The starting design was a 120-residue nanobody directed at 3-oxoacyl-[acyl-carrier-protein] reductase from Rotaria sordida. All structures and binding effects described here were predicted by computation rather than measured.

Target sequence: MSRNALVTGAARGIGRAIALHLARDGLNVAVNDIKRSSSGLNKVHQEIEKMGRKSVAITADVSVDKEVETMMQNAAKELGSLDVVVANAGIAQVKPIVDITTEDWDKIFAVNTRGVFL

Starting nanobody: QVQLQESGGGLVQPGGSLRLSCTASESISSFERVGWYRQISGKERELVARIENADGSTDYSDSVKGRFTITRDNTKNTVYLQMNSLKRGDTAVYYCNALRITGPVIRSIWGQGTQVTVSS

Modelled complex:
């Protein structure tokens, strides 16, 4: 049974490693980074798909509340649901997200020092 | 929902030729790039060839340069891979891939794959 994850700050470094590891563990993984990192982000997205998992890349500035909200909606829409969020990108605060994702929020895989999505 | 359909795979002798087709369910010009990947048994998918929508530029893996040619026909919403001088090492499942960017969302679309077998 596949679960769906979102990893922020995933174009390189630790975020990239987490995203690829989750995909190897059998999760579908949406990956996020800022727009200027879209080339590296797309490479990670395609690596996940080459493993046979569903993926999508979403550019967003996670310091901007509206962009985080839209990102959460897009990730849930593209994957069908969202079970795990890894807030790797240094998000200071995360606002509650749309209802469609709350049903899959019972498992938070990893979160840095920020709040939990609803 | 965008779909990609591959065709043209089959059995061919070494030195032979095949042409693969990838037909999209909507305008091929709406994608940022379209390409071909292959999966040799026991290995991960690898890039074979791709074509950029904006300028028509192409990129090929070193193993196929000079033997394979990617082209597109926008009127048929189809991308072709002409494969000449085929070798046993080219045996693989070949996948069409298209990249679409819609606002902040970057998404890949994959076909189901078509088998190419090079054997005598």
């Amino acid at each position: 049974m596949s679960r769906n994850a979102l990893v922020t700050g995933a174009a390189r470094g630790i975020g990239r490693a987490i995203a690829l590891h989750l995909a190897r563990d059998g999760l579908n993984v949406a990956v996020n980074d800022i727009k200027r990192s879209s080339s590296g982000l797309n490479k990670v997205h395609q690596e996940i798909e080459k493993m046979g998992r569903k993926s999508v890349a979403i550019t967003a500035d996670v310091s901007v509340d509206k962009e985080v909200e839209t990102m959460m909606q897009n990730a849930a829409k593209e994957l069908g649901s969202l079970d795990v969020v890894v807030a790797n990108a240094g998000i200071a605060q995360v606002k509650p997200i749309v209802d469609i994702t709350t049903e899959d929020w019972d498992k938070i895989f990893a979160v840095n020092t920020r709040g939990v999505f609803l | 929902q965008v779909q990609l359909q591959e065709s043209g795979g089959g059995l061919v002798q070494p030195g032979g030729s095949l042409r693969l087709s990838c037909t999209a369910s909507e305008s091929i010009s709406s994608f940022e790039r379209v390409g071909w990947y292959r999966q040799i048994s026991g290995k991960e998918r690898e890039l074979v060839a791709r074509i950029e929508n904006a300028d028509g530029s192409t990129d090929y893996s070193d193993s196929v340069k000079g033997r394979f040619t990617i082209t597109r026909d926008n009127t048929k919403n189809t991308v072709y891979l002409q494969m000449n001088s085929l070798k046993r090492g080219d045996t693989a499942v070949y996948y069409c891939n298209a990249l679409r960017i819609t606002g902040p969302v970057i998404r890949s679309i994959w076909g189901q794959g078509t088998q190419v077998t090079v054997s005598s």

Residues are numbered sequentially along each chain, without an antibody numbering scheme. The nanobody lay with its CDR3 loop along a target strand, where binder Pro104 and Ile106 formed backbone hydrogen bonds with target Thr59 and Ala57. The rest of the loop reached the flanking target helices: Val105 rested against Asn74 and Glu78, Arg107 formed a salt bridge with Glu78, Leu99 touched Asn42, and Ser108 hydrogen-bonded to Glu49. From the binder's framework, Trp110 packed against and hydrogen-bonded to target Glu49, and Arg45 lay against target Lys50.

Each variant was compared with its parent, the best design up to that point. Edits always refer to the binder.

## Variant 1: R107K

R107K outperformed the starting design in silico by a wide margin. Lysine preserved the salt bridge with target Glu78 and also packed against that residue, so its slimmer cationic tip may fit beside the helix better than arginine's broad guanidinium group. This variant became the parent.

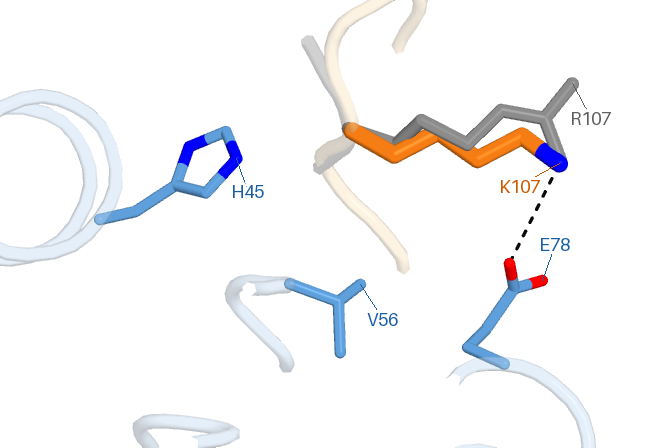
R107K near target His45, Val56 and Glu78, with the old side chain in gray, the new one in orange and target residues in blue. Each close-up shows one of several predicted models, with close polar atoms joined by dashes; only those that persist from model to model count as bonds in the text.

## Variant 2: I106Y

I106Y was predicted to destabilize the complex severely. Isoleucine had packed on target Ala57 while pairing with its backbone, whereas the tyrosine variant could not be placed reliably. The larger ring may have been hard to accommodate among this parent's neighboring side chains, and the edit was dropped.

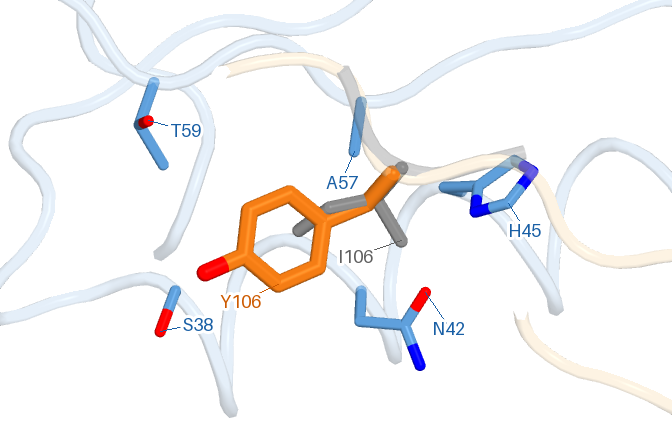
I106Y beside target Ser38, Asn42 and Ala57.

## Variant 3: S108T

With S108T, the design was much less likely to bind, by the model. Threonine gave up serine's hydrogen bond to target Glu49, instead bonding to target His45 and Gln46 and packing on His45 and Glu49. The new contacts brought no benefit, perhaps because the extra methyl group crowded the loop against the helix. Serine was kept.

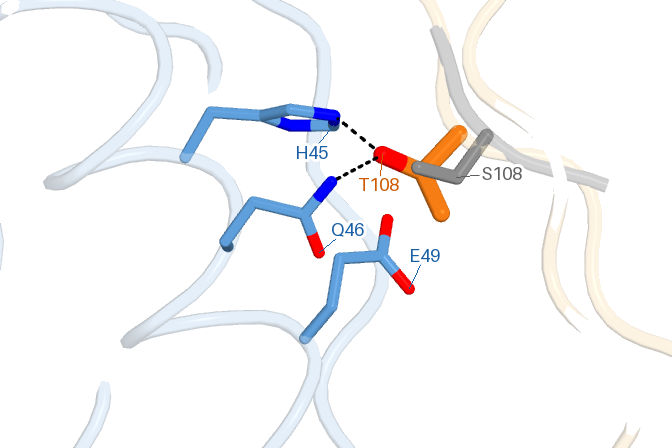
S108T facing target His45, Gln46 and Glu49.

## Variant 4: V105N

V105N was predicted to be highly damaging and was discarded. Valine's packing on target Asn74 and Glu78 gave way to an uncertain binding mode. Although these neighbors are polar, the site seems to favor a compact nonpolar group, and valine's branching also suits an extended backbone.

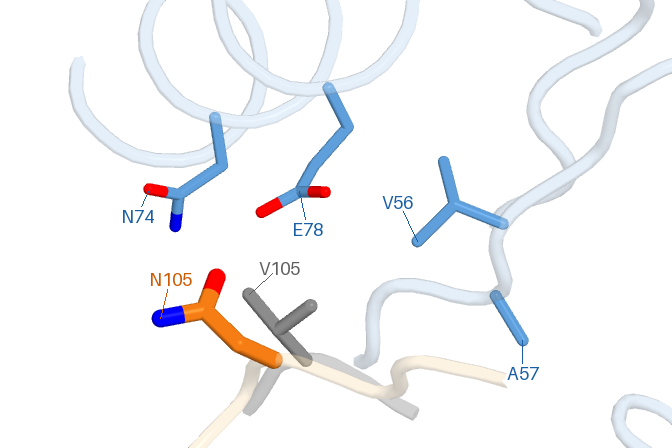
V105N overlaid on the parent's pose, near target Asn74 and Glu78.

## Variant 5: V105G

V105G underperformed badly in silico, and no dependable pose emerged. Glycine removed the side chain that had met target Asn74 and Glu78, and probably loosened the segment pairing with the target strand. Valine stayed.

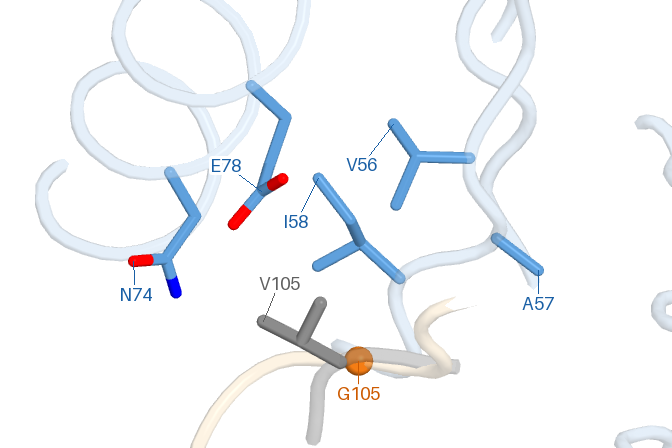
V105G superimposed on the parent's pose, with target Ile58, Asn74 and Glu78.

## Variant 6: S108K

The model judged S108K far less likely to bind than its parent, which was retained. Lysine could in principle replace serine's hydrogen bond to target Glu49 with a salt bridge, but the complex was left poorly defined. As with threonine, limited room is a plausible cause.

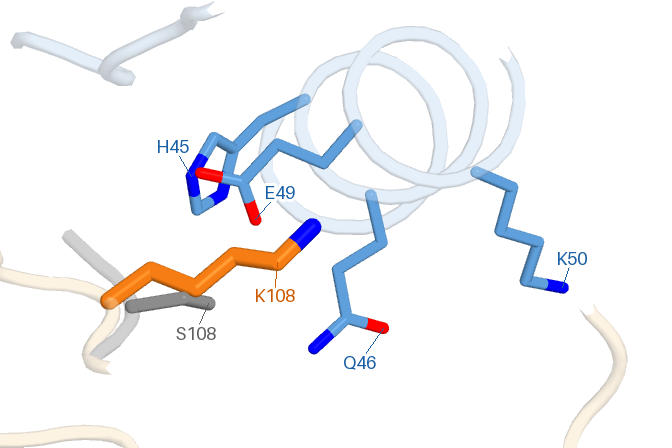
S108K placed on the parent's pose, beside target His45, Gln46 and Glu49.

## Variant 7: R50Y+P104Y+K107Q

R50Y+P104Y+K107Q was predicted to be strongly destabilizing and was set aside. Binder Arg50, in CDR2, had made no stable target contact, but Pro104 had bonded to target Thr59 and Lys107 to target Glu78. Losing proline's rigidity or lysine's charge could each matter, though with no reliable pose and simultaneous edits, the cause remained open.

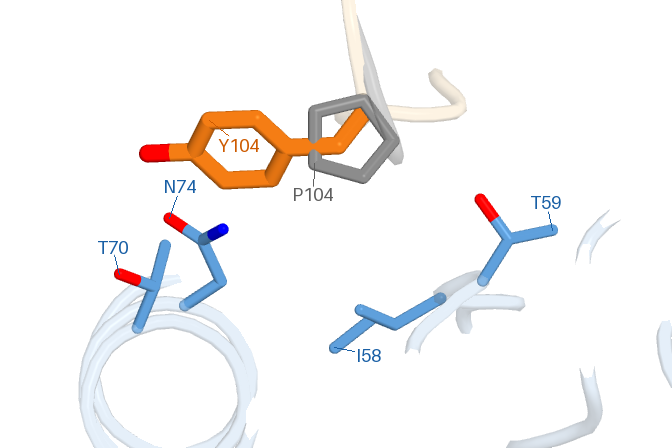
P104Y overlaid on the parent's pose, near target Ile58, Thr59 and Asn74.

## Variant 8: R50T+I106V+S108P

R50T+I106V+S108P greatly underperformed the parent in silico, yielding no convincing arrangement. Valine shortened the side chain that had covered target Ala57, while proline constrained the backbone and removed the hydroxyl available to target Glu49. The CDR2 edit could have acted indirectly. None could be blamed individually, and none was kept.

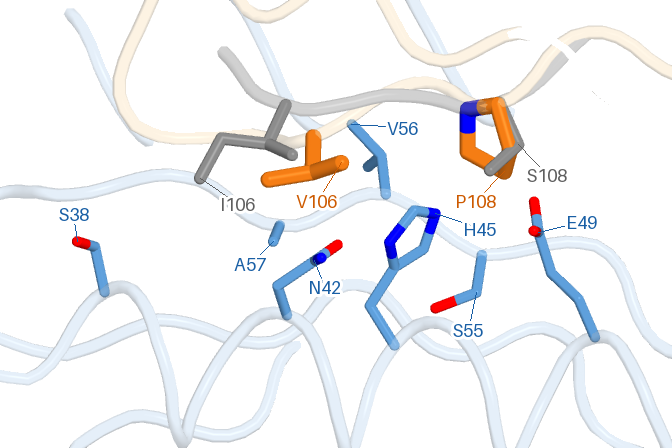
I106V and S108P on the parent's pose, near target His45, Glu49 and Ala57.

## Variant 9: R33T+R50Y+S108P

For R33T+R50Y+S108P, the predicted damage was severe and the binding mode unresolved. Binder Arg33, in CDR1, had only grazed target Asn42 and Gln46. Proline's loss of the hydrogen bond to target Glu49 was again a suspect, but both this variant and the last also replaced binder Arg50. The parent was unchanged.

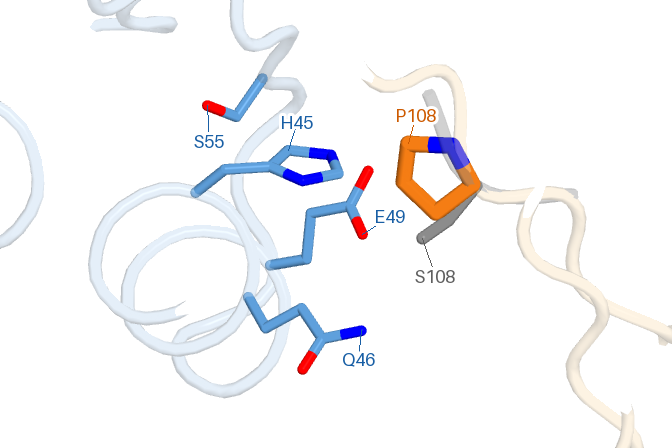
S108P superimposed on the parent's pose, with target His45, Gln46 and Glu49.

## Variant 10: L99T+V105N+S108N

L99T+V105N+S108N made binding much less likely, by the model, and was rejected. It put polar groups where the binder had packed on target Asn42, Asn74 and Glu78, and enlarged the residue facing target Glu49. No trustworthy pose resulted. Since V105N had been damaging alone, little could be inferred about the other edits.

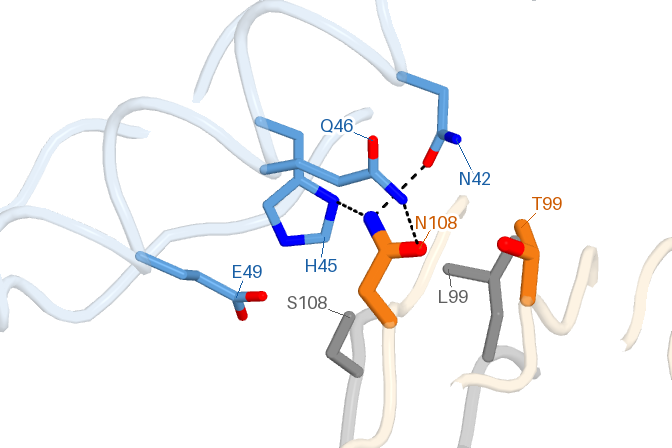
S108N and L99T near target Asn42, His45, Gln46 and Glu49.

## Variant 11: K107N

K107N was predicted to destabilize the complex markedly. Short, neutral asparagine cannot reproduce lysine's salt bridge to target Glu78, and the model found no settled placement. This suggested a need for both reach and positive charge, and lysine remained.

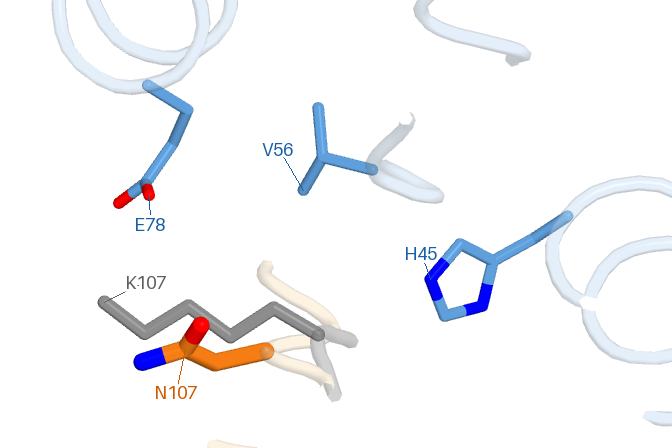
K107N overlaid on the parent's pose, near target His45, Val56 and Glu78.

## Variant 12: L99S

In silico, L99S underperformed by a large margin and was not adopted. Leucine had rested on target Asn42, while the serine variant lacked a well-defined pose. The hydrophobic side chain may contribute through that contact or by supporting the shape of CDR3.

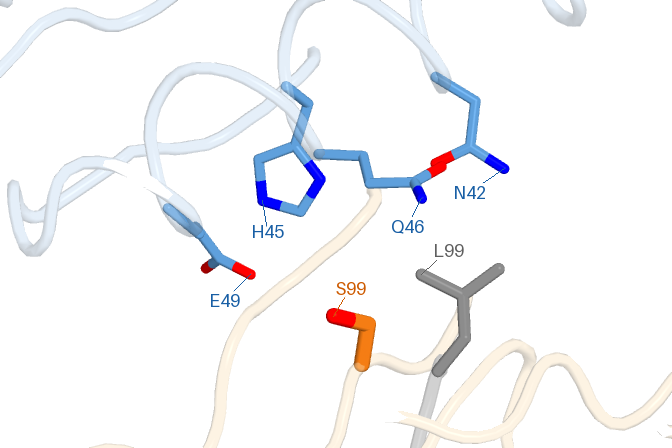
L99S beside target Asn42, His45 and Gln46.

## Variant 13: R33N+I106Y+S108G

R33N+I106Y+S108G outperformed the parent in silico and replaced it. Binder Tyr106 kept the backbone bond and packing with target Ala57, extended onto target Ser38 and Asn42, and hydrogen-bonded to Ser38. Binder Asn33 made no lasting contact, and Gly108 only brushed target His45 and Glu49, giving up serine's hydrogen bond. Binder Pro104 lost part of its bonding to target Thr59 but kept the backbone pairing.

Because I106Y alone had been predicted to be damaging, its effect evidently depended on context. Smaller residues at binder positions 33 and 108 may have let the ring settle, but the gain belongs to the combination.

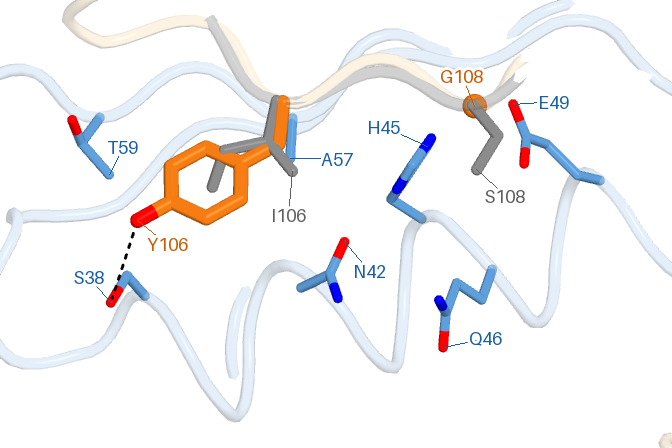
I106Y and S108G with target Ser38, Asn42, His45, Glu49 and Ala57.

## Variant 14: R100K

R100K was predicted to be advantageous and was carried forward as the parent. Neither arginine nor lysine at this CDR3 position held a steady contact with the target, so the contacts did not explain the gain.

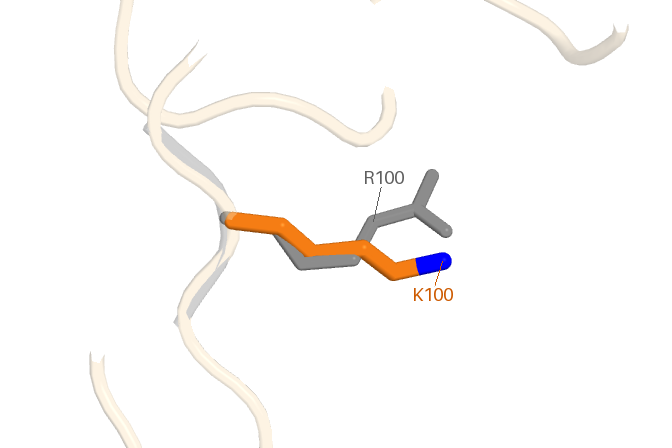
R100K, with no target residue close enough to be drawn.

## Variant 15: Y106N

Y106N left the design far less likely to bind, by the model. Asparagine kept the backbone bond to target Ala57 but lost tyrosine's packing on target Ser38, Asn42 and Ala57. The binder also appeared to shift: its Asn33, Leu47 and Leu99 gained contacts with target Gln46, Lys50 and Asn42, respectively, while its Glu44 and Arg45 lost those with target Met51 and Lys50. Backbone pairing alone seemed insufficient, and tyrosine was retained.

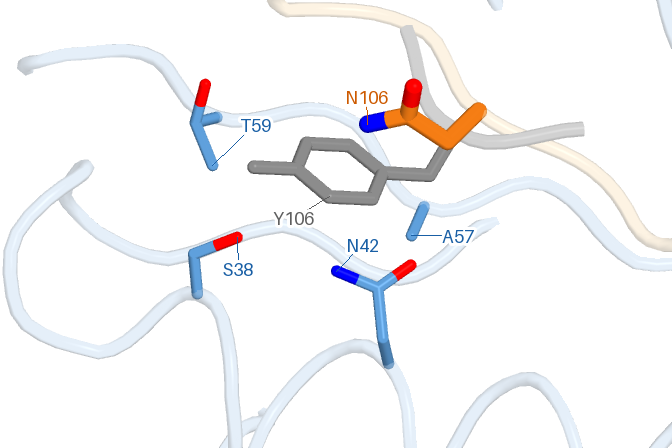
Y106N near target Ser38, Asn42, Ala57 and Thr59.

## Variant 16: V105H

V105H was predicted to be very damaging and was discarded. Valine had packed on target Asn74, whereas histidine gave no credible pose. With glycine, asparagine and histidine all disfavored, this position appeared to need a modest, nonpolar side chain.

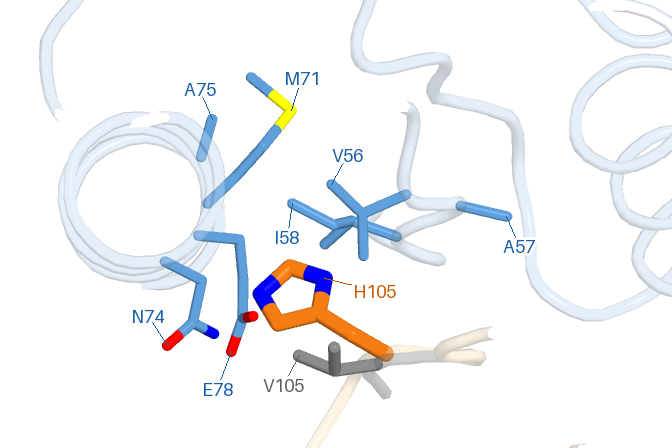
V105H placed on the parent's pose, near target Ile58, Asn74 and Glu78.

## Variant 17: G108R

G108R substantially underperformed in silico. Where glycine had made only glancing contact, arginine packed on target His45 and Gln46 and hydrogen-bonded to Gln46. Binder Tyr37 also bonded to Gln46 and Tyr106 reached target Thr59, but target Lys50 lost its packing with Tyr37 and its backbone bond with binder Arg45. The added bulk may have displaced the framework, and glycine was kept.

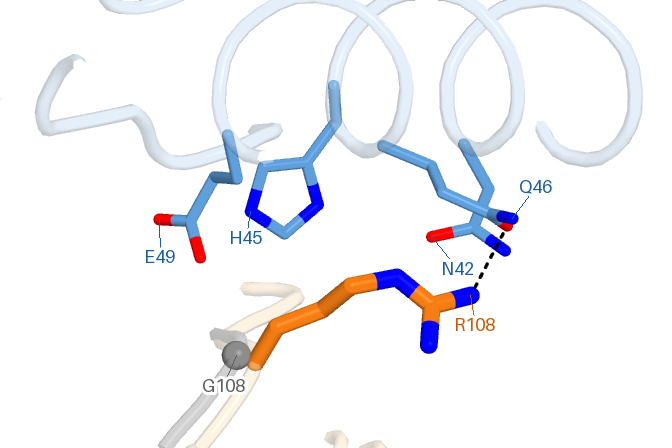
G108R facing target Asn42, His45, Gln46 and Glu49.

## Variant 18: G108K

G108K was predicted to destabilize the complex strongly, leaving its geometry uncertain, and was not kept. As when it replaced serine, lysine appeared too large for the space beside target His45 and Glu49, despite its complementary charge.

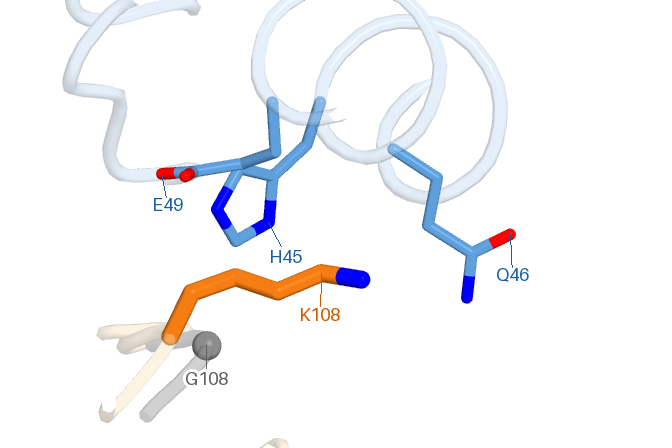
G108K beside target His45, Gln46 and Glu49.

## The final design and the target's preferences

The best design was variant 14, carrying R33N+R100K+I106Y+R107K+S108G. It far outperformed the starting design in silico, and its interface was predicted with confidence.

Final nanobody: QVQLQESGGGLVQPGGSLRLSCTASESISSFENVGWYRQISGKERELVARIENADGSTDYSDSVKGRFTITRDNTKNTVYLQMNSLKRGDTAVYYCNALKITGPVYKGIWGQGTQVTVSS

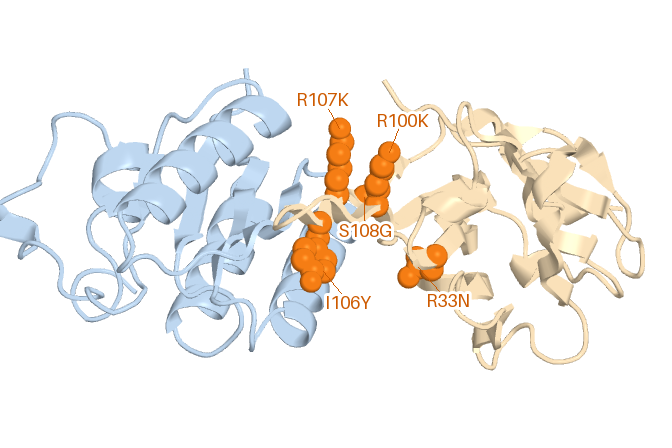
The final complex, with the target in pale blue, the binder in pale orange and side chains that differ from the start as orange spheres.

The predictions favor a CDR3 that pairs with the target strand, through binder positions 104 and 106 at target Thr59 and Ala57. Around that pairing, they favor compact, nonpolar Val105 against target Asn74 and a long cation at 107, preferably lysine, against target Glu78. Tyr106 covers target Ser38, Asn42 and Ala57, but was favored only alongside Asn33 and Gly108. Lys100 was preferred without steady contact, and Leu99 appears worth keeping even though its contact with target Asn42 did not persist. The binder's framework completes the interface, with Trp110 on target Glu49, Tyr37 and Arg45 on target Lys50, and Glu44 on target Met51, although Glu44 also lies near the like-charged target Glu47.

The predictions disfavor glycine or polar residues at binder position 105, asparagine at 106 or 107, serine at 99, and anything larger than serine at 108, where extra contacts with the target helix did not make up for the added bulk.